The target is a bacterial deoxynucleoside kinase: MQENPYYLVIAGNIGVGKTTLTQIIEKKLGWTPYYEKVVENPYLANFYKDMARWSFHSQIFFLTQRFKSHLNFQNAGTPIVQDRSIFEDAEVFAENLYRQNLMEKQDYATYRDLYETMVQTIRSPDLILYLKASPWTLLSRIRKRWRDVERNIDKEYLFQLNLRYDYWIRKIESKFPVLMVETDQNDLLKDIEWRDKILDAILEHYRIQIRTN

The starting nanobody, numbered sequentially like the target, is: AVQLQASGGGFVQPGGSLRLSCAASGFTVSRYSMGWFRQAPGKEREFVSYILALGTSTYYEDSVKGRFTISRDNSKNTVYLQMNSLRAEDTATYYCAASPRIIISKNEDYYDYWGQGTQVTVSS

A model of the two together, with the target as the first chain:
């Protein structure tokens, strides 16, 4: 009987290139992707205009979509690559909104309770690939890939998320395998040799996991 | 205590070869990402090469690509830098460094442990 498929998470801040790498992994490795459904979030445009009012609504939508993705993991016939995870939704995004007084404490408490309940029923990633970039690099990339919903992103919010990501990764790296990839000086689409080294590192970890069964 | 000891430096004529060694104690080199950096007099320390913790994936700075090879010998708990076709511009103090993380980065700040340097001098 086949065990659970290998589960890769692509983690990183807004604009870092997670979706691009997920597409490359799907195309090159044939792994089953689970893309973040940003444009389908009905609250996201309002959230970027008035974060305090829409923070809980937006975060509940993302939490729900991530959990729905987990319901489909059992149907994958190949390794899985997920474009941002439920863990980031709670530990980075919702946490940051609460710490910045952009989510009411009662809403955040309810959010945490729901998140922790959901996490009890899901599996942990086999590898977290953290794409890291400086805030200035992220801003440049967002402008090149401008979406209507992203045009109103607060630069301070992006900077705060970057700090929260680094904190979260340091917190979890003793418990989970983390592959950190600094992307400030490289481009996933142009730097083919560098990109192929990322794929090689993923495959090396994957092969080691198979051998330790 | 984690320790790294770099050795194998020396004087060499242009076009010559040297092999640097980075012997590790207090940890297993196969579980760490290992890197080589170098610093010429009056310049900032710069990235040379790395080898990732979980295997054989390697990366090289453009100026050394094709001439330098990083490798790991788990039985001796040692990382090597084979330097061929050496040029005067390769003259520097060479440092080995380690991180417990799987890291694809040229940034020295992500390497937690550093060896003492070994001098490489390429001169006629």
């Amino acid at each position: 009987m086949q065990e659970n498929p290998y589960y890769l998470v692509i983690a990183g801040n807004i604009g870092v290139g997670k979706t691009t790498l997920t597409q490359i992994i799907e195309k090159k490795l044939g792994w089953t992707p689970y893309y973040e459904k940003v444009v389908e979030n009905p609250y996201l445009a309002n959230f970027y205009k008035d974060m305090a009012r829409w923070s809980f609504h937006s975060q509940i939508f993302f939490l729900t979509q991530r959990f729905k993705s987990h319901l489909n993991f059992q149907n994958a016939g190949t390794p899985i690559v997920q474009d941002r995870s439920i863990f980031e939704d709670a530990e980075v995004f919702a946490e940051n909104l609460y710490r910045q007084n952009l989510m009411e404490k009662q809403d955040y408490a309810t959010y945490r309770d729901l998140y922790e309940t959901m996490v009890q029923t899901i599996r942990s990633p086999d590898l977290i690939l953290y794409l890291k970039a400086s805030p200035w690099t992220l801003l440049s990339r967002i402008r090149k890939r401008w979406r209507d919903v992203e045009r109103n992103i607060d630069k301070e919010y992006l900077f705060q998320l970057n700090l929260r990501y680094d904190y979260w990764i340091r917190k979890i790296e003793s418990k989970f395998p983390v592959l950190m990839v600094e992307t400030d000086q490289n481009d996933l689409l142009k730097d083919i040799e560098w990109r192929d080294k990322i794929l090689d590192a993923i495959l090396e970890h994957y092969r080691i996991q198979i051998r330790t069964n | 205590a984690v320790q790294l000891q770099a050795s194998g430096g020396g004087f060499v004529q242009p076009g010559g070869s040297l092999r640097l060694s980075c012997a590790a104690s207090g940890f297993t080199v196969s579980r760490y990402s290992m890197g080589w950096f170098r610093q010429a007099p009056g310049k900032e320390r710069e990235f040379v090469s790395y080898i990732l913790a979980l295997g054989t994936s390697t990366y090289y700075e453009d100026s050394v690509k094709g001439r330098f090879t990083i490798s790991r010998d788990n039985s001796k708990n040692t990382v090597y830098l084979q330097m061929n076709s050496l040029r005067a511009e390769d003259t520097a103090t060479y440092y080995c460094a380690a991180s417990p993380r799987i890291i694809i980065s040229k940034n020295e700040d992500y390497y937690d442990y550093w060896g003492q340097g070994t001098q490489v001098t390429v001169s006629s």

Every structure and outcome described here is computed, and none has been measured.

## Design 1: Y110→D

The first substitution replaces aromatic Y110, in the binder's CDR3, with a small acidic residue. The starting nanobody cannot be placed reliably on the target, so the tyrosine's contacts are unknown. Incorporating Y110→D is predicted to reduce affinity. The variant's placement is also uncertain, leaving no structural explanation, and the start remains the parent sequence on which the next design is built.

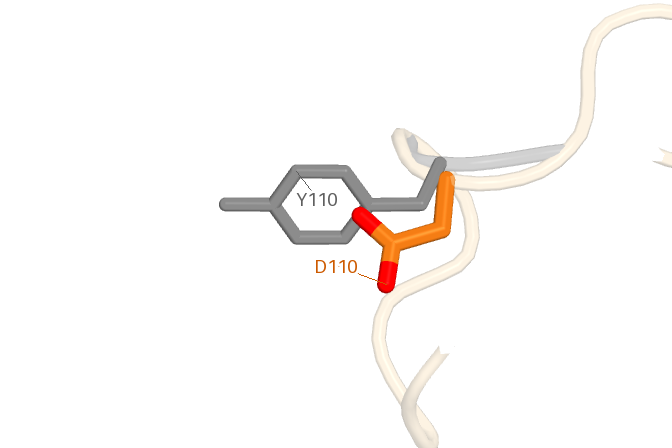
Y110→D, with the parent overlaid on the variant's pose, the old side chain gray and the new one orange; target residues, blue in close-ups, are too distant to appear here. Each close-up shows one of several predicted models, with close polar atoms joined by dashes; only those that persist from model to model count as bonds in the text.

## Design 2: L54→Y

L54 in the binder's CDR2, with no assignable contacts, becomes a larger, aromatic tyrosine. In the computational screen, L54→Y is predicted to leave binding about the same. There is still no dependable binding mode, and leucine stays.

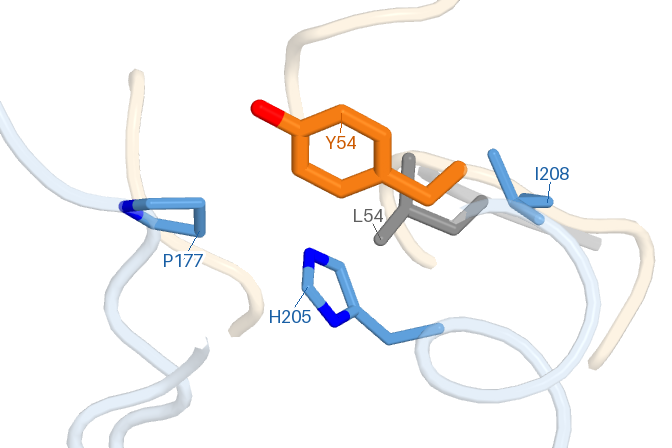
L54→Y with target residues P177, H205 and I208.

## Design 3: L52→N

Another CDR2 leucine with unknown partners gives way to asparagine, which is similar in size but polar. The predicted effect of L52→N is that binding gets weaker. Neither model is reliable enough to show why, and the substitution is dropped.

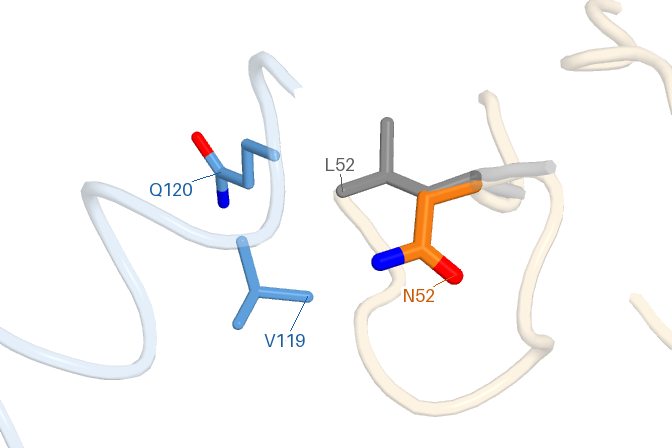
L52→N with target residues V119 and Q120, the parent overlaid on the variant's pose.

## Design 4: S105→K

S105 in CDR3, whose contacts are likewise unresolved, becomes a long, positively charged lysine. Compared with the parent sequence, the S105→K variant is predicted to bind worse. Its position on the target remains uncertain, and serine is kept.

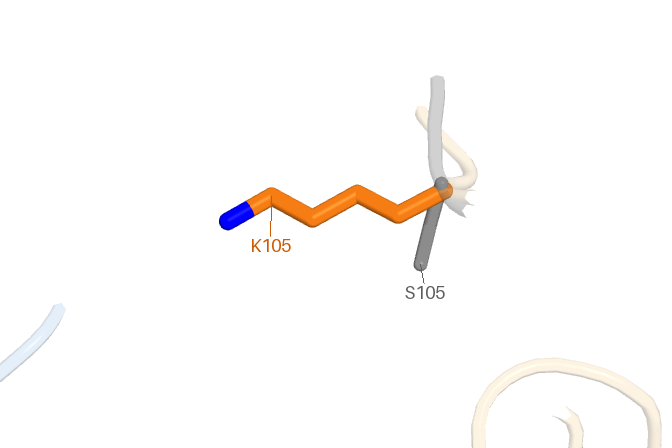
S105→K, with the parent overlaid on the variant's pose and no target residue near enough to draw.

## Design 5: I104→M

I104 in CDR3 also has no defined partners, and here its branched side chain is exchanged for flexible, unbranched methionine. I104→M appears highly beneficial to predicted binding.

The nanobody now adopts a well-defined pose. M104 rests against target residues L179, V181, K197 and I198, while its backbone forms hydrogen bonds with the backbones of target M180 and E182. Methionine probably fills a largely hydrophobic space between a strand and a helix of the target while letting CDR3 pair with that strand. This design becomes the parent sequence.

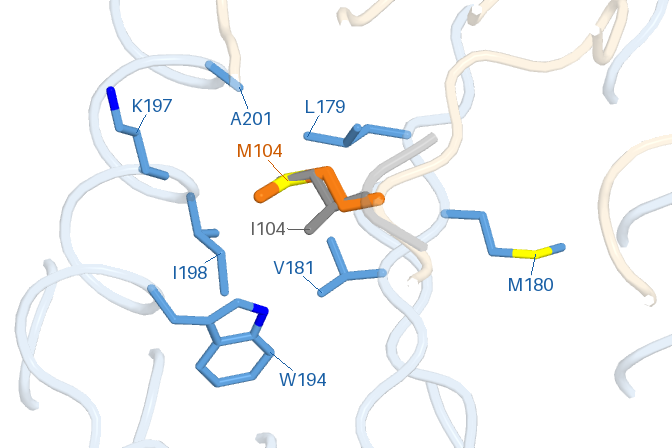
I104→M with target residues L179, M180, V181, W194, K197, I198 and A201.

## Design 6: M104→W

The binder's M104, nestled among target L179, V181, K197 and I198, is replaced with tryptophan. When introduced into this binder, M104→W is predicted to impair binding severely. The model no longer settles on a credible pose, which suggests that the rigid double ring is too bulky for the site. Methionine stays.

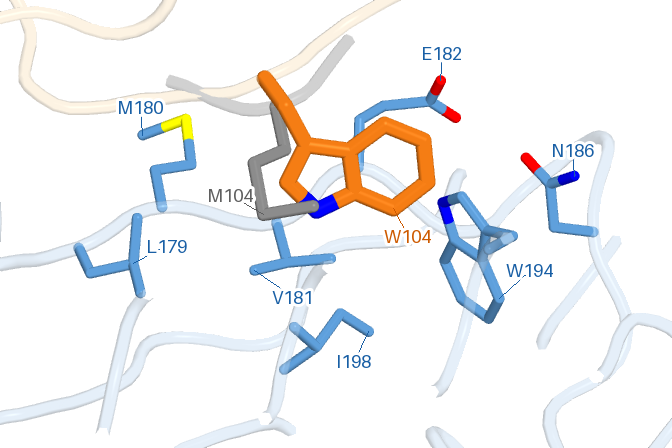
M104→W, overlaid on the parent's pose, with target residues L179, M180, V181, E182, N186, W194 and I198.

## Design 7: S57→V

S57 in CDR2 forms a hydrogen bond with target E204, which a valine side chain cannot do. Incorporating S57→V is expected to boost affinity greatly.

V57 lies against K197, D200 and A201 on the target helix, and the binder's neighboring T56 picks up a hydrogen bond to E204. The likely benefit is added nonpolar packing while E204 still has a polar partner. Even charged residues such as lysine offer carbon atoms for a valine to rest on. V57 joins M104 in the parent sequence.

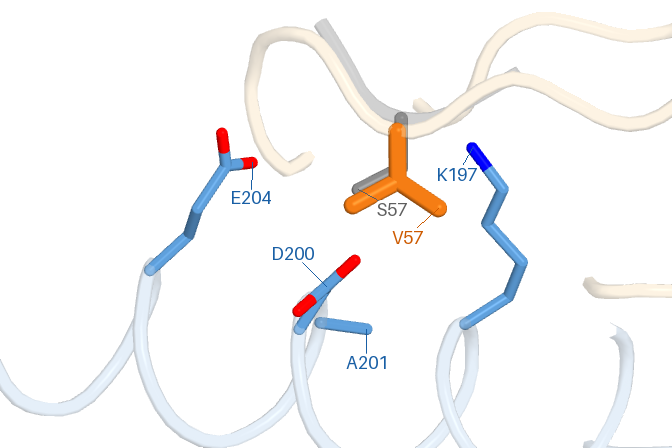
S57→V with target residues K197, D200, A201 and E204.

## Design 8: V57→N

The binder's V57, in contact with target K197, D200 and A201, now becomes a polar asparagine. In the screen, V57→N is predicted to weaken binding. N57 makes a hydrogen bond to the backbone of target K197 but loses valine's packing. Serine and asparagine both form hydrogen bonds here and both trail valine, so a nonpolar fit seems to matter more. Valine is retained.

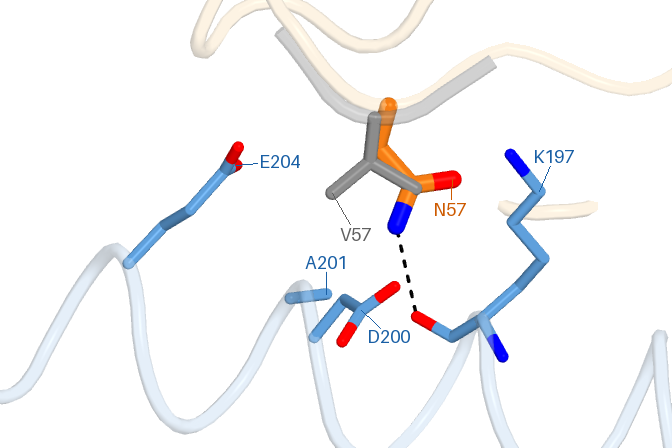
V57→N with target residues K197, D200, A201 and E204.

## Design 9: M104→L

Leucine, a common stand-in for methionine, replaces the binder's M104, which touches target L179, V181, K197 and I198. The modelled effect of M104→L is that binding gets much weaker.

L104 preserves the backbone hydrogen bonds and the contacts with target L179, V181 and I198, but loses the one with K197. Its shorter, forked side chain may be unable to extend as methionine does, so hydrophobicity alone seems insufficient. The parent sequence is unchanged.

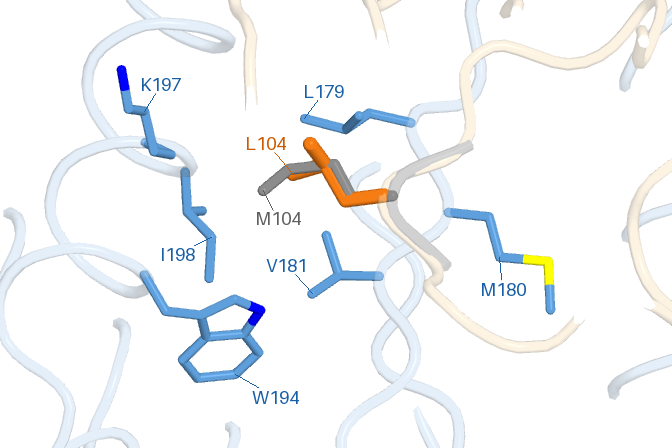
M104→L with target residues L179, M180, V181, W194, K197 and I198.

## Design 10: L52→I

L52 in CDR2 only grazes target L179 and A201, and isoleucine moves its branch point closer to the backbone. Set against the parent sequence, the L52→I variant is predicted to bind better. I52 makes just a glancing contact with target A201, so the contacts do not explain the gain. It is carried forward with V57 and M104.

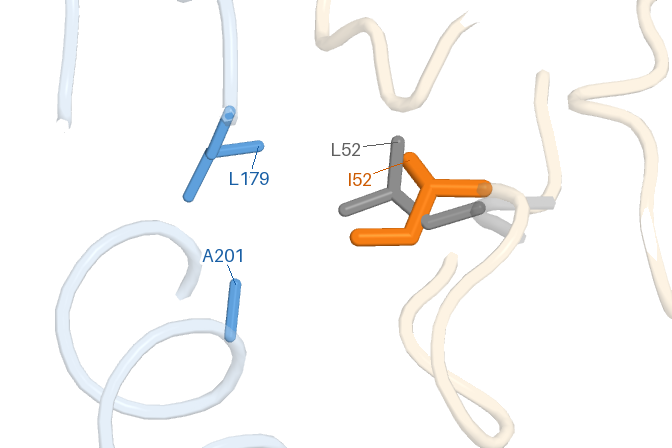
L52→I with target residues L179 and A201.

## Design 11: L54→N

L54 in CDR2, which now sits against target A201, E204 and H205, is changed to asparagine. L54→N appears inconsequential for predicted binding. N54 gives up that packing and merely brushes target I208, suggesting that the leucine's contacts contribute little overall. The parent sequence keeps L54.

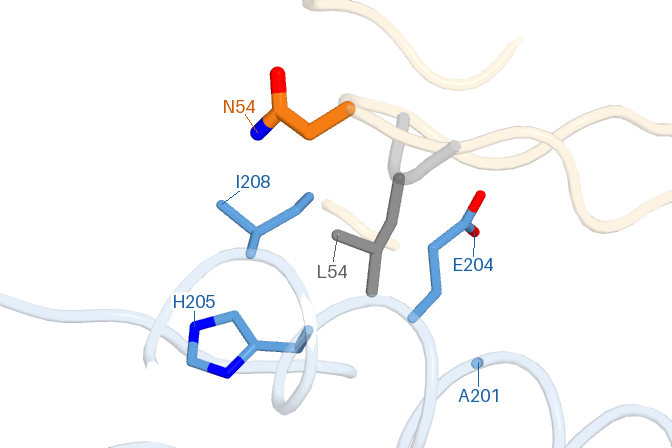
L54→N with target residues A201, E204, H205 and I208.

## Design 12: R101→L

R101 in CDR3 lies against target E173 and forms a salt bridge with it, and leucine removes its positive charge. In this binder, R101→L is predicted to impair binding.

L101 touches target E173 and V178. Elsewhere, binder I102 gains packing and a backbone hydrogen bond with target V178, and binder I52 settles against target A201, while binder L54 loses its contacts with A201 and H205. The added contacts apparently cannot make up for the lost salt bridge, and arginine stays.

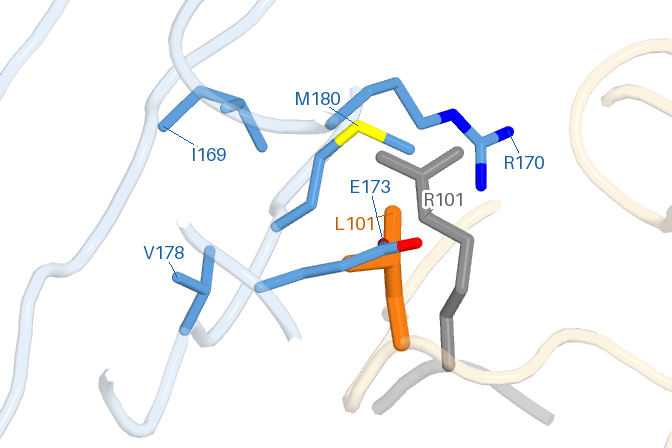
R101→L with target residues I169, R170, E173, V178 and M180.

## Design 13: M104→I

The binder's M104, still against target L179, V181, K197 and I198, reverts to isoleucine, this time alongside I52 and V57. Incorporating M104→I is predicted to reduce affinity sharply.

I104 keeps the backbone pairing and touches target L179, V181 and I198, and binder R101 gains a contact with target M180. Like leucine, however, isoleucine misses target K197, which supports the idea that this site needs a long, slender side chain. Methionine is kept.

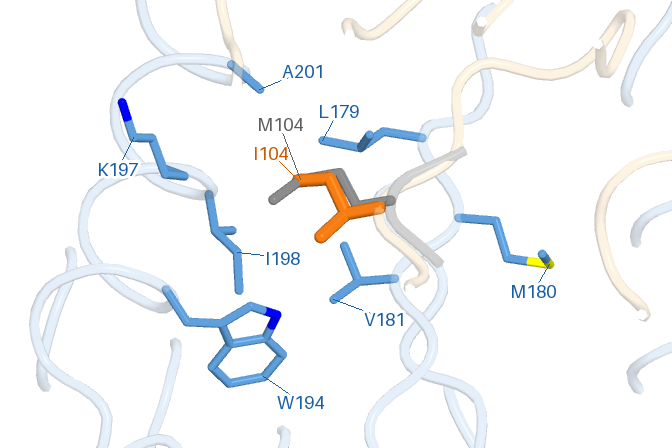
M104→I with target residues L179, M180, V181, W194, K197, I198 and A201.

## Design 14: N107→H

N107 in CDR3, in only faint contact with target E182, becomes histidine. The screen predicts that N107→H weakens binding. H107 touches E182 just as lightly, while binder L54 loses its packing against target A201 and H205. Since L54→N sheds those contacts with no clear cost, they do not readily explain this result. Asparagine stays.

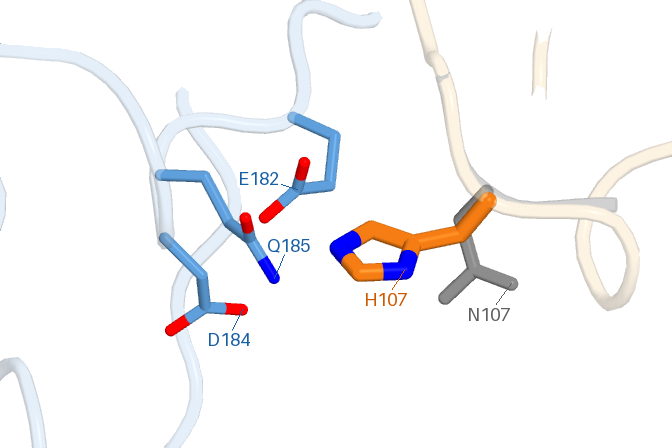
N107→H with target residues E182, D184 and Q185.

## Design 15: R101→N

The binder's R101, the salt-bridge partner of target E173, is shortened to a neutral asparagine. The expected effect of R101→N is that binding gets much weaker.

N101 instead contacts target E182 and forms a hydrogen bond with its backbone. Binder Y110 loses its packing with E182, as does binder L54 with target A201 and H205, while binder I52 and Y59 gain contacts with target A201 and K197, respectively. Both neutral replacements fall short, suggesting that arginine's charge and reach help anchor CDR3. R101 is retained.

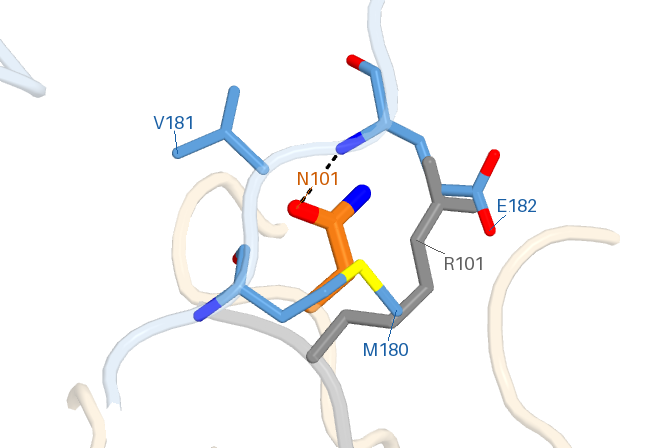
R101→N with target residues M180, V181 and E182, the parent overlaid on the variant's pose.

## Design 16: L54→Y

Tyrosine is tried again at binder position 54, now that the leucine has defined contacts with target A201, E204 and H205. The L54→Y variant is predicted to bind about as well as the parent sequence. Y54 only skims target I208, as asparagine does, so this position seems tolerant of both size and polarity. The substitution is not adopted.

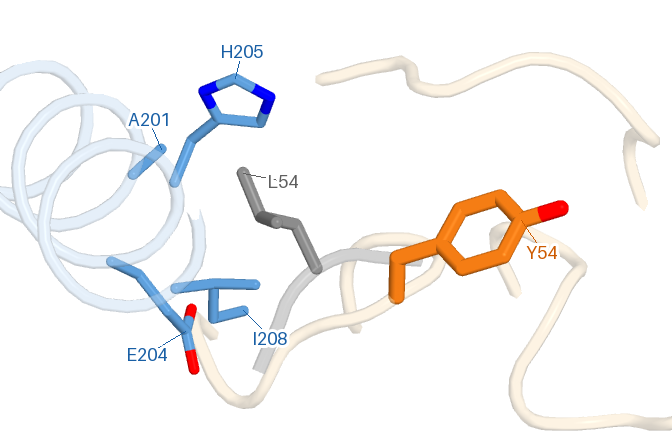
L54→Y with target residues A201, E204, H205 and I208.

## Design 17: S105→T

S105 in CDR3 just reaches target E182, and threonine adds a methyl group while keeping a hydroxyl. S105→T appears to make little difference to predicted binding. T105 both packs against E182 and forms a hydrogen bond with it, but the gain may be offset by the cost of displacing water from these polar groups. Serine stays.

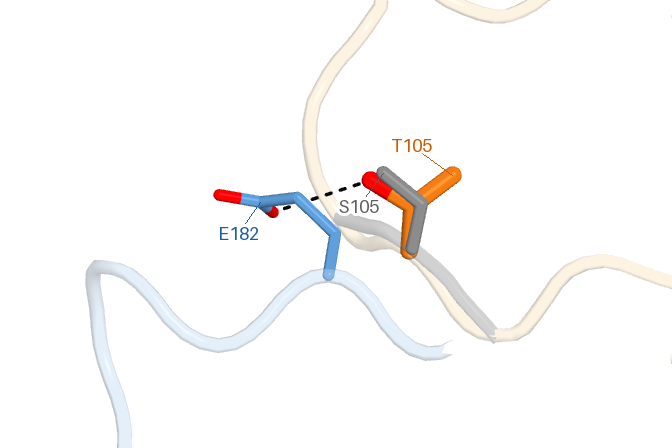
S105→T with target residue E182.

## The resulting design and the target's preferences

The best design combines L52→I, S57→V and I104→M, has a confidently modelled interface, and is predicted to bind far better than the start.

Its sequence is: AVQLQASGGGFVQPGGSLRLSCAASGFTVSRYSMGWFRQAPGKEREFVSYIIALGTVTYYEDSVKGRFTISRDNSKNTVYLQMNSLRAEDTATYYCAASPRIIMSKNEDYYDYWGQGTQVTVSS

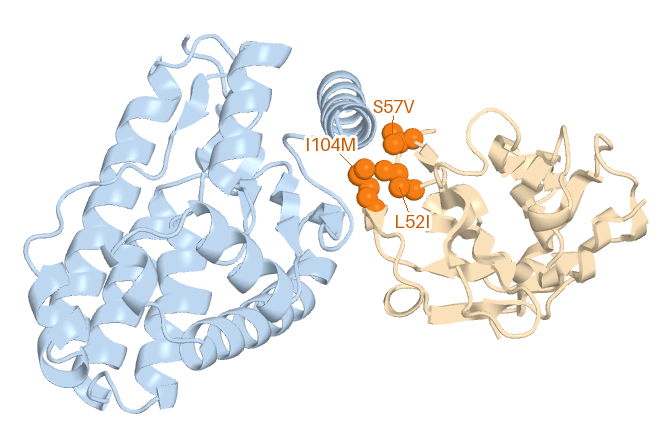
The whole final complex, with the target pale blue, the binder pale orange and the side chains that differ from the start shown as orange spheres.

The predictions favor a binder whose CDR3 pairs with a target strand, through the backbones of binder residues 102 and 104 and target M180 and E182. At binder position 104 they favor long, flexible methionine, which reaches from target L179 and V181 across to K197 and I198. At position 101 they favor arginine, which supplies a positive charge for target E173. In CDR2, compact, nonpolar valine is preferred at position 57 against the target helix, and isoleucine is preferred to leucine at 52 for reasons the contacts leave open.

Around this core, binder Y110 lies against target K132, M180 and E182, binder Y59 meets target W194, and framework K65 forms a salt bridge with target E193. None of these is varied once the pose is defined, so their contributions are uncertain. Binder position 54 accepts asparagine or tyrosine, and 105 accepts threonine, without predicted gain.

The predictions argue most strongly against branched or bulky residues at binder position 104 and asparagine at 101. They also disfavor leucine at 101, small polar residues at 57 and histidine at 107, as well as Y110→D, L52→N and S105→K, which are tested only in the starting sequence. Overall, they favor a well-matched side-chain shape and a well-placed charge over simply adding hydrogen bonds.